# Point mutants of an antibody Fv directed at CutA

An arginine in a loop of the cation tolerance protein CutA, from Colwelliaceae, marks the site examined here. The site also takes in a helical face bearing an isoleucine and two lysines, and a tyrosine and tryptophan on a strand.

Target sequence: MFQLIMCTCPDISNAKLIAKHLIQEKLAACVNIIPNVISVYRWQDNIECDEEIQLIIKTQTDKFNDVASEIKRLHRYDTPEIIAMNIQQGDNSYLNWITESLK

Starting Fv: VH: QVQLQQSGPRLVRPSQTLSLTCAISGDSVNNDDDEWSWIRQSPSRGLEWLGRTDWFGTVINYYAVSVKSRITVNPDTSRNQFTLQLNSVTPEDTALYYCARTAVDPDMRGFFDYWGQGTLVTVSS VL: QSALTQPASVSGSPGQSITISCTGTSSLVRYKFRVSWYQQHPDKAPKVLLYDVSKRPSGVSSRFSGSKSGNTASLTISGLQAEDQADYHCSSRDGGNNVVFGGGTKLTVL

Folding the sequences together gives this model.
Amino acid sequence: MFQLIMCTCPDISNAKLIAKHLIQEKLAACVNIIPNVISVYRWQDNIECDEEIQLIIKTQTDKFNDVASEIKRLHRYDTPEIIAMNIQQGDNSYLNWITESLK
Amino acid sequence: QVQLQQSGPRLVRPSQTLSLTCAISGDSVNNDDDEWSWIRQSPSRGLEWLGRTDWFGTVINYYAVSVKSRITVNPDTSRNQFTLQLNSVTPEDTALYYCARTAVDPDMRGFFDYWGQGTLVTVSS
Amino acid sequence: QSALTQPASVSGSPGQSITISCTGTSSLVRYKFRVSWYQQHPDKAPKVLLYDVSKRPSGVSSRFSGSKSGNTASLTISGLQAEDQADYHCSSRDGGNNVVFGGGTKLTVL
């Protein structure tokens, strides 16, 4: 079972740190880092509008808890965005590469 | 050893552009592991972070809200330096300007480990 | 305005311990409240004393220690010495990608 994990970071330094550690610990096969994301949300009765960095983490479903634990350790926010979406289908060669990268 | 050497004019007239340069030795301005910042200090506002340039395959800049409309930080990899441009200055921009480095590591959150020598810039007519 | 509040001044006698506080606003508590502390002597650039609340870079005396309780961080200087007379600044990242400094604390050694 394969999974995308979505996580936003406050800046590129935090995003790079998290991405590099997830790859080093073999918790993800690939992490996309997408800058220039605008996040709009309510915080303490104010509407906030922030520039953030979006991570898309490509991994297997059995890695979720370890990925989440590492993100929480490295992330600057107390309650970071960590949400997962199952990969319904993918190209077999690519999915096999994910499996080999995580062994 | 990392060293930051600042240069630029010390007197700027109101409405003009303040331009400063920070030359880097012992490190690279496009090092993935570093952030390069400009910080100023005045008696009325103390230390004030202005902005930084980060490298990630391309240049990514972050600026303080108070100066975001007027500031540009430009890295120059060929000369291994980065510059500050602050447009439309007023006497309130009179300050001691520093450049500084932050090294990225798992434990670090905004830690400036190397500073330039400082440049006092006076904005007056 | 500043998200970090420090006392304007503190004083102590040689050999005593003193503590300088740095309090973040509620907007900073969304983030992990982590501070760095800088010492600045007259006419010199700031020099880091502590980062990540309590960690010391190589070469910084163990007389400098740090702690945190809630949204207040503290710098403690034990065994106060004449050369500790300086300005002390706390710093943190705010709720976005900006860096904030406290207003600074002038330490006088009497």

All structures and binding effects come from computation, not measurement. Binder residues carry the prefix HC (heavy chain) or LC (light chain), and unprefixed residues belong to the target. Numbering is sequential along each chain and follows no antibody scheme. Each mutant is made from and compared with the template, the best design so far.

(1) HC I60Y replaces a CDR-H2 isoleucine that rests against I12. For this mutant, the interface with the target is predicted to bind better. The tyrosine meets the same residue, so its broader ring may simply cover that hydrophobic side chain more fully. The mutation enters the template.

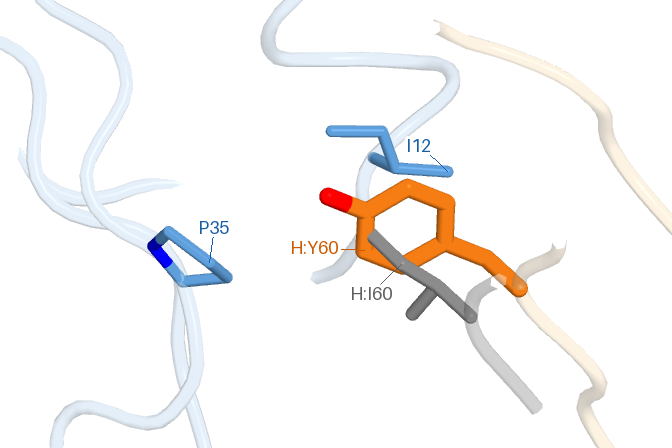
HC I60Y beside I12 and P35, with the old side chain in gray, the new one in orange and target residues in blue. In every panel, a dashed line is a polar contact in that particular model; some don't hold up in repeat predictions, and the text doesn't count them.

(2) LC R34T shortens a CDR-L1 arginine that only grazes R73. For this binder, the mutation is computed to be binding-neutral. The threonine makes no lasting contact with the target, which suggests that the arginine is too peripheral for its contact or its like charge to matter. The template is unchanged.

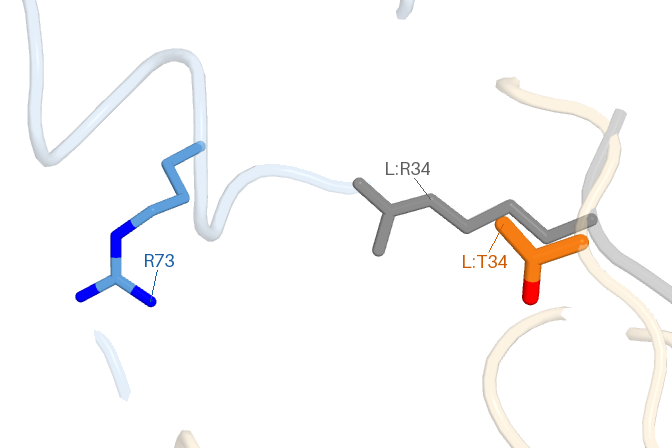
LC R34T, shown with R73.

(3) HC G110D adds an acidic side chain at a CDR-H3 position with no stable target contact. All told, the mutant is predicted to bind the target more strongly. The aspartate has no consistent partner in this model either, but HC V104 now meets K16 and HC R109 meets L74. Replacing a flexible glycine may settle the loop against the target. The mutation is carried forward.

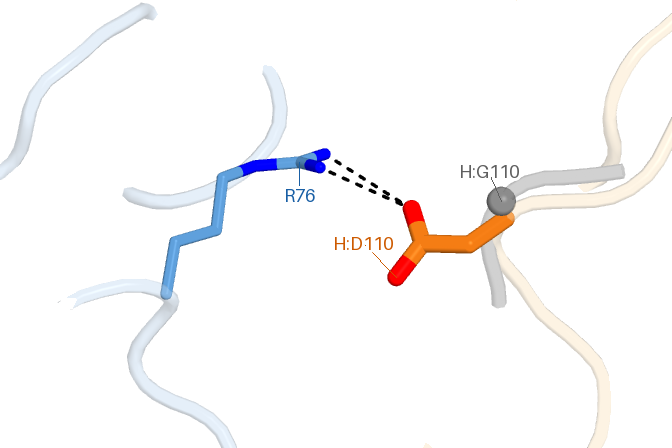
HC G110D, shown with R76.

(4) HC D54F puts a large ring in place of a CDR-H2 aspartate lying against I12. The modelled interface binds far worse. The phenylalanine still touches I12, but the HC R52 salt bridge to D11, the HC W55 backbone hydrogen bond to K16 and the packing of HC E35 against S13 all disappear, while HC E35 pairs with K16. The ring probably crowds its neighbors out of position. The template keeps the aspartate.

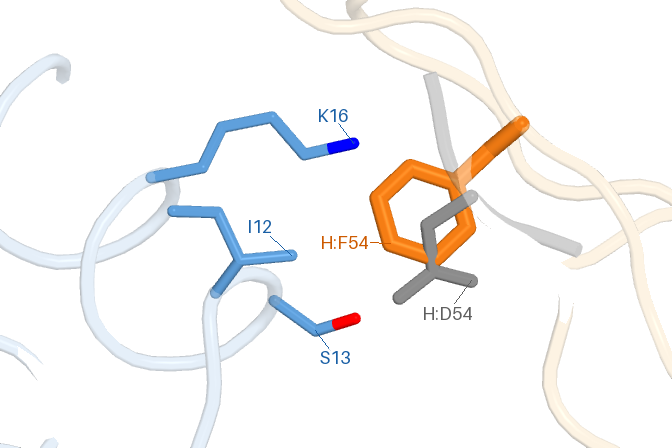
HC D54F among I12, S13 and K16.

(5) HC Y60F removes the hydroxyl from the tyrosine that covers I12. The mutation is predicted to be binding-neutral. The phenylalanine keeps that contact and also reaches P35, suggesting that the ring, not the hydroxyl, provides the advantage over isoleucine. Tyrosine stays in the template.

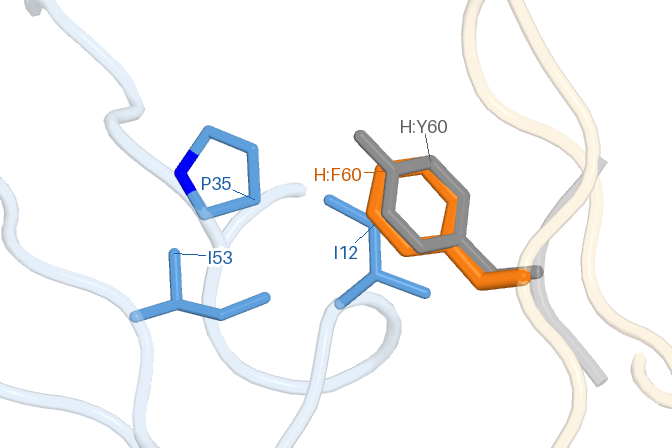
HC Y60F near I12, P35 and I53.

(6) HC D105T replaces a CDR-H3 aspartate that brushes L17. Overall, the mutant is expected to bind the target more strongly. The threonine touches L17 just as lightly. Elsewhere, backbone hydrogen bonds form from HC D34 to K16 and from LC G96 to R76, and HC F56 reaches K20, although HC D107 loses a salt bridge with R73. A neutral residue may sit more comfortably beside leucine and let the loops readjust. This mutant becomes the template.

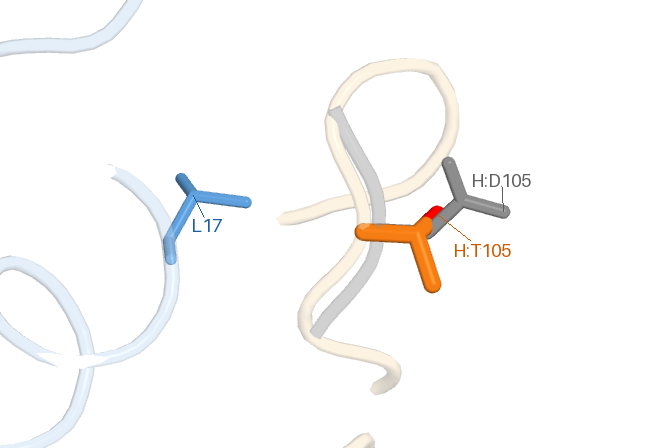
HC D105T next to L17.

(7) LC R93Y replaces a CDR-L3 arginine that forms a salt bridge with D11 while lying against the like-charged R76. The predicted interface binds no differently. The tyrosine contacts R76 and hydrogen-bonds to it, HC D54 pairs with K16, and LC N97 bonds to the P10 backbone. Losing the bridge to D11 and the LC G96 bond to R76 may cancel these gains. The template is retained.

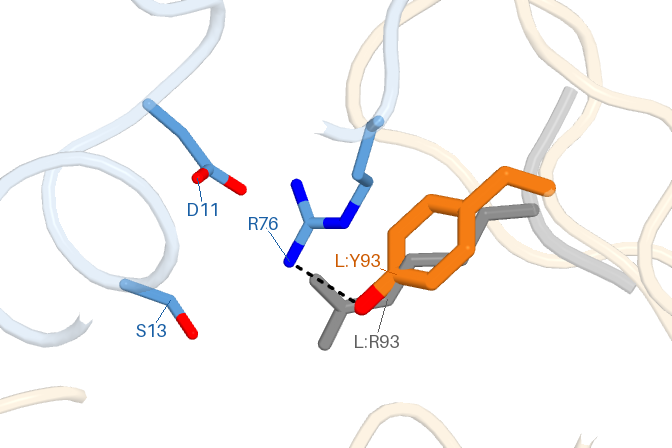
LC R93Y with D11, S13 and R76.

(8) LC R93F exchanges the same arginine, adjoining D11 and R76, for a ring with no hydroxyl. In the calculation, the mutation neither helps nor hinders binding. The phenylalanine lies against R76 without a hydrogen bond, and the surrounding contacts shift as they do with tyrosine. The tyrosine's hydrogen bond therefore seems to add little. Arginine remains in place.

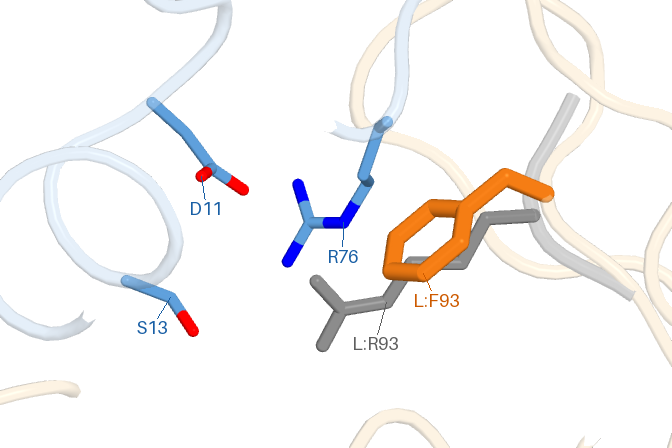
LC R93F with D11, S13 and R76.

(9) HC D110G restores glycine in place of the CDR-H3 aspartate, which in the current template forms a salt bridge with R76. All told, the mutant is predicted to bind far more weakly. Glycine makes no stable contact, HC D34 and HC V104 let go of K16, and HC F56 leaves K20. The aspartate probably both complements the arginine's charge and steadies the loop, and it is kept.

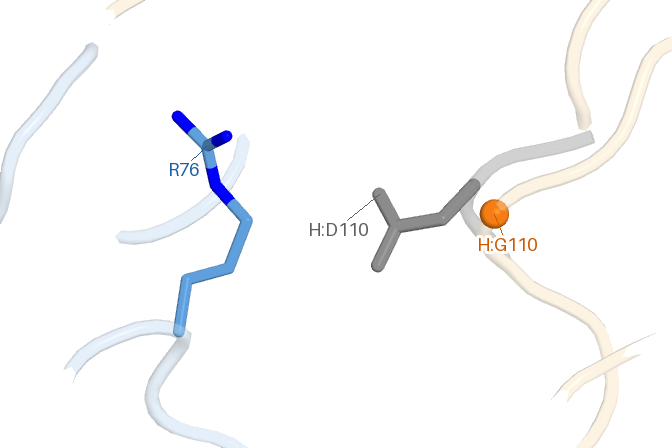
HC D110G, shown with R76.

(10) HC W55Q replaces a CDR-H2 tryptophan whose backbone hydrogen-bonds to K16. For this mutant, the computed interface binds worse. The glutamine only skims K16, and LC G96 loses its bond to R76, although HC D54 pairs with K16 and HC Y60 reaches P35. The bulky indole may help hold the backbone in its bonding position. The mutation is not adopted.

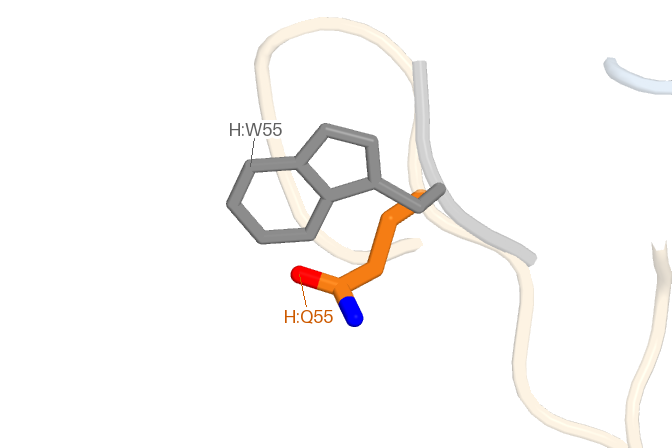
HC W55Q, with no target residue near enough to be drawn.

(11) HC F56Y adds a hydroxyl to a CDR-H2 ring nestled among I12, K16, K20 and I33. For this binder, the mutation is predicted to hinder binding. The tyrosine keeps these contacts except K20, while HC D34 and HC V104 lose K16 and LC Y31 loses R76. A surface built from isoleucines and lysine carbon chains probably accommodates the polar tip poorly. The template keeps phenylalanine.

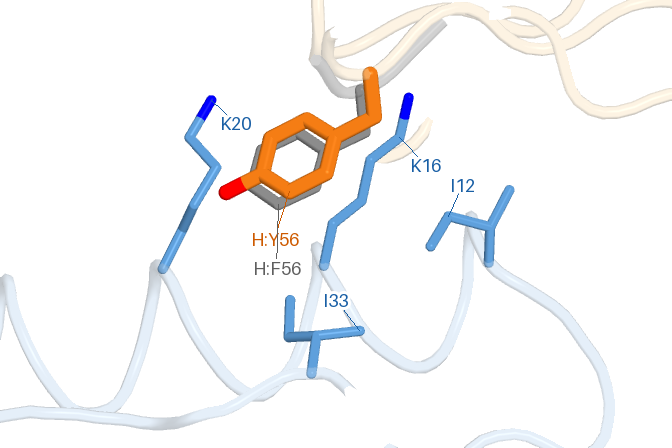
HC F56Y among I12, K16, K20 and I33.

(12) HC D54A trims the aspartate beside I12 to a methyl group. On balance, the mutant is expected to bind the target more weakly. Alanine makes only glancing contact with I12 and S13, the HC D34 and HC W55 backbone bonds to K16 are lost, and HC F56 leaves K20. Together with the phenylalanine result, this suggests a need for a modestly sized, perhaps polar, side chain. The aspartate stays.

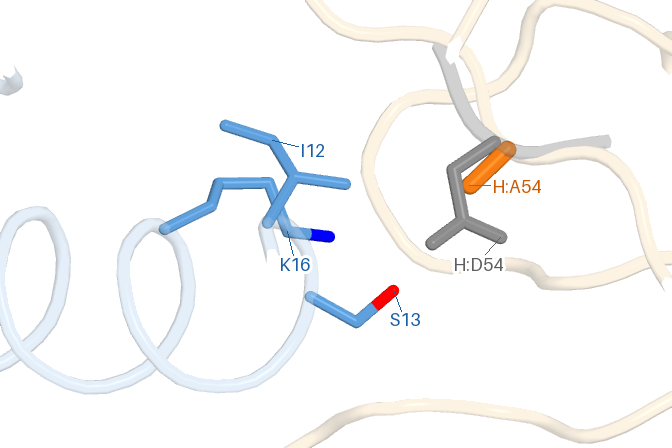
HC D54A among I12, S13 and K16.

(13) LC N97Y enlarges a CDR-L3 asparagine at the edge of P10 and D11. The modelled interface binds worse. The tyrosine rests against D11, and HC P106 and HC M108 gain contacts with R73 and L74, respectively. However, HC D34 and HC V104 lose K16 and HC F56 loses K20, so the ring may tilt the Fv away from that helix. The template is unchanged.

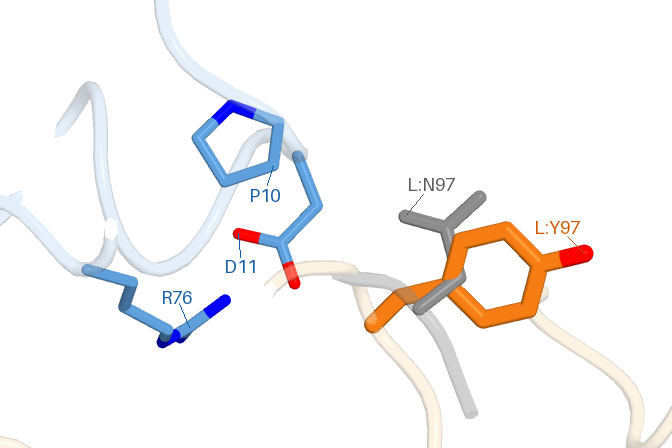
LC N97Y near P10, D11 and R76.

(14) HC Y60K substitutes a flexible, positively charged chain for the ring over I12. The mutation is predicted to hinder binding severely. The lysine still touches I12 and adds a hydrogen bond to N36 and a salt bridge with E51, while HC F56 loses K20. These polar contacts must compete with water and probably cannot replace aromatic cover of the isoleucine. Tyrosine is retained.

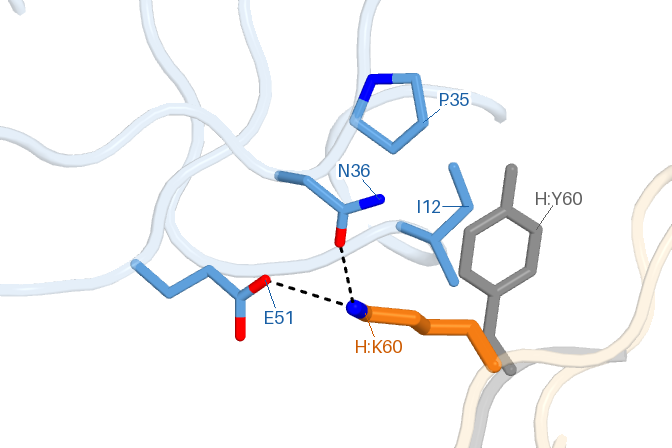
HC Y60K with I12, P35, N36 and E51.

(15) LC R30V shortens a CDR-L1 arginine that lies along Y41, W43 and Y77, forms a salt bridge with E52 and shares a main-chain hydrogen bond with D78. All told, the mutant is computed to bind far more weakly. Valine keeps only W43 and the main-chain bond, and some HC contacts with K16 and K20 also lapse. It apparently lacks the reach and charge that this aromatic and acidic patch favors. The arginine stays.

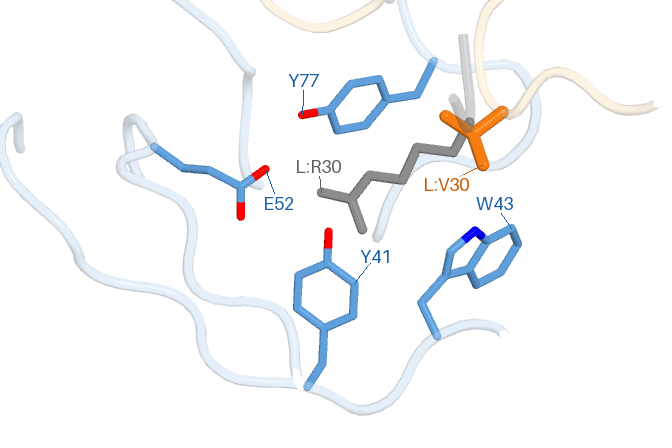
LC R30V with Y41, W43, E52 and Y77.

(16) LC K32H replaces a CDR-L1 lysine that runs along R76, Y77 and D78, hydrogen-bonds to the backbones of K72 and H75, and shares a main-chain bond with R76. The interface is predicted to bind worse. Histidine gains a hydrogen bond to D78 but gives up K72 and Y77, and LC Y31 loses R76. The longer lysine probably reaches the carbonyls at the helix end more effectively, and it remains in the template.

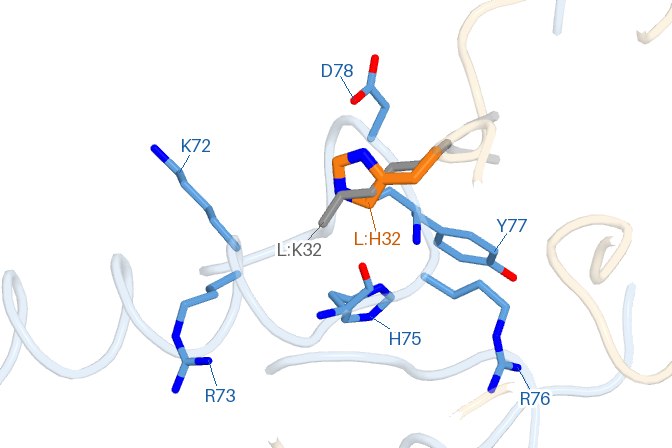
LC K32H with K72, R73, H75, R76, Y77 and D78.

(17) HC Y60D places a short acid where tyrosine covers I12. For this binder, the mutation is expected to hinder binding greatly. The aspartate still touches I12, but HC D34 and HC V104 lose K16 and LC G96 loses R76. As with lysine, a charged group appears to be a poor partner for this hydrophobic spot. The mutation is not carried forward.

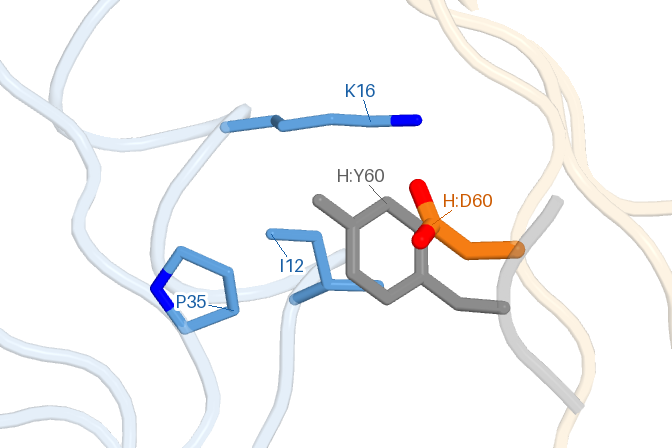
HC Y60D near I12, K16 and P35.

(18) LC N97V puts a branched nonpolar residue in place of the asparagine that brushes P10 and D11. Overall, the mutant is predicted to bind the target more weakly. Valine presses against D11, and the same HC contacts with K16 and K20 vanish as with tyrosine. Since valine is small, the cost may come from setting nonpolar surface against an acid more than from bulk. The asparagine is kept.

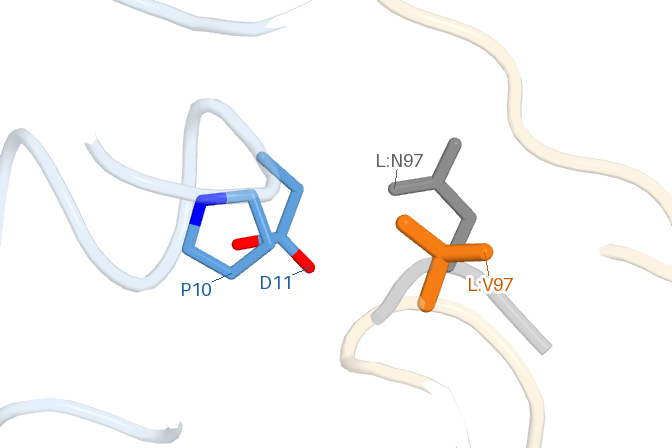
LC N97V near P10 and D11.

The best design of the series is mutant 6, which combines HC I60Y, HC G110D and HC D105T with the starting LC. It is predicted to bind far better than the starting Fv, and its interface is modelled with confidence.

Final Fv: VH: QVQLQQSGPRLVRPSQTLSLTCAISGDSVNNDDDEWSWIRQSPSRGLEWLGRTDWFGTVYNYYAVSVKSRITVNPDTSRNQFTLQLNSVTPEDTALYYCARTAVTPDMRDFFDYWGQGTLVTVSS VL: QSALTQPASVSGSPGQSITISCTGTSSLVRYKFRVSWYQQHPDKAPKVLLYDVSKRPSGVSSRFSGSKSGNTASLTISGLQAEDQADYHCSSRDGGNNVVFGGGTKLTVL

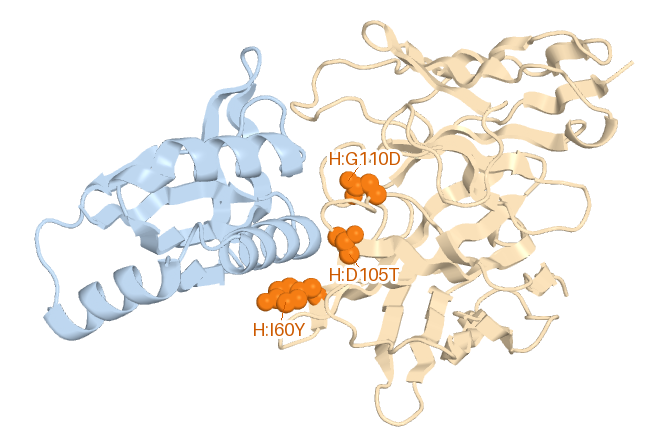
The whole final complex, with the target in pale blue, the binder in pale orange and the side chains that differ from the start as orange spheres.

On the helix bearing I12, K16 and K20, the predictions favor an aromatic CDR-H2: tyrosine or phenylalanine at HC 60, phenylalanine at HC 56 and tryptophan at HC 55, with a compact aspartate at HC 54. Salt bridges from HC D33 to K20 and HC R52 to D11, along with HC Y62 against D11 and I12, complete this side of the modelled interface, although no mutant tests them. In CDR-H3, threonine is favored over aspartate at HC 105 near L17, and aspartate over glycine at HC 110 opposite R76.

In the LC, the predictions favor long, positively charged side chains in CDR-L1: arginine at LC 30 for the aromatic patch and E52, and lysine at LC 32 for the backbone around K72 and H75. LC 34 tolerates threonine, and LC 93 accepts tyrosine or phenylalanine. The predictions disfavor charge of either sign at HC 60, a large ring or a bare methyl at HC 54, a hydroxyl at HC 56, and tyrosine or valine at LC 97. A new local contact is no guarantee of better predicted binding, particularly when the HC loosens its hold on K16 and K20.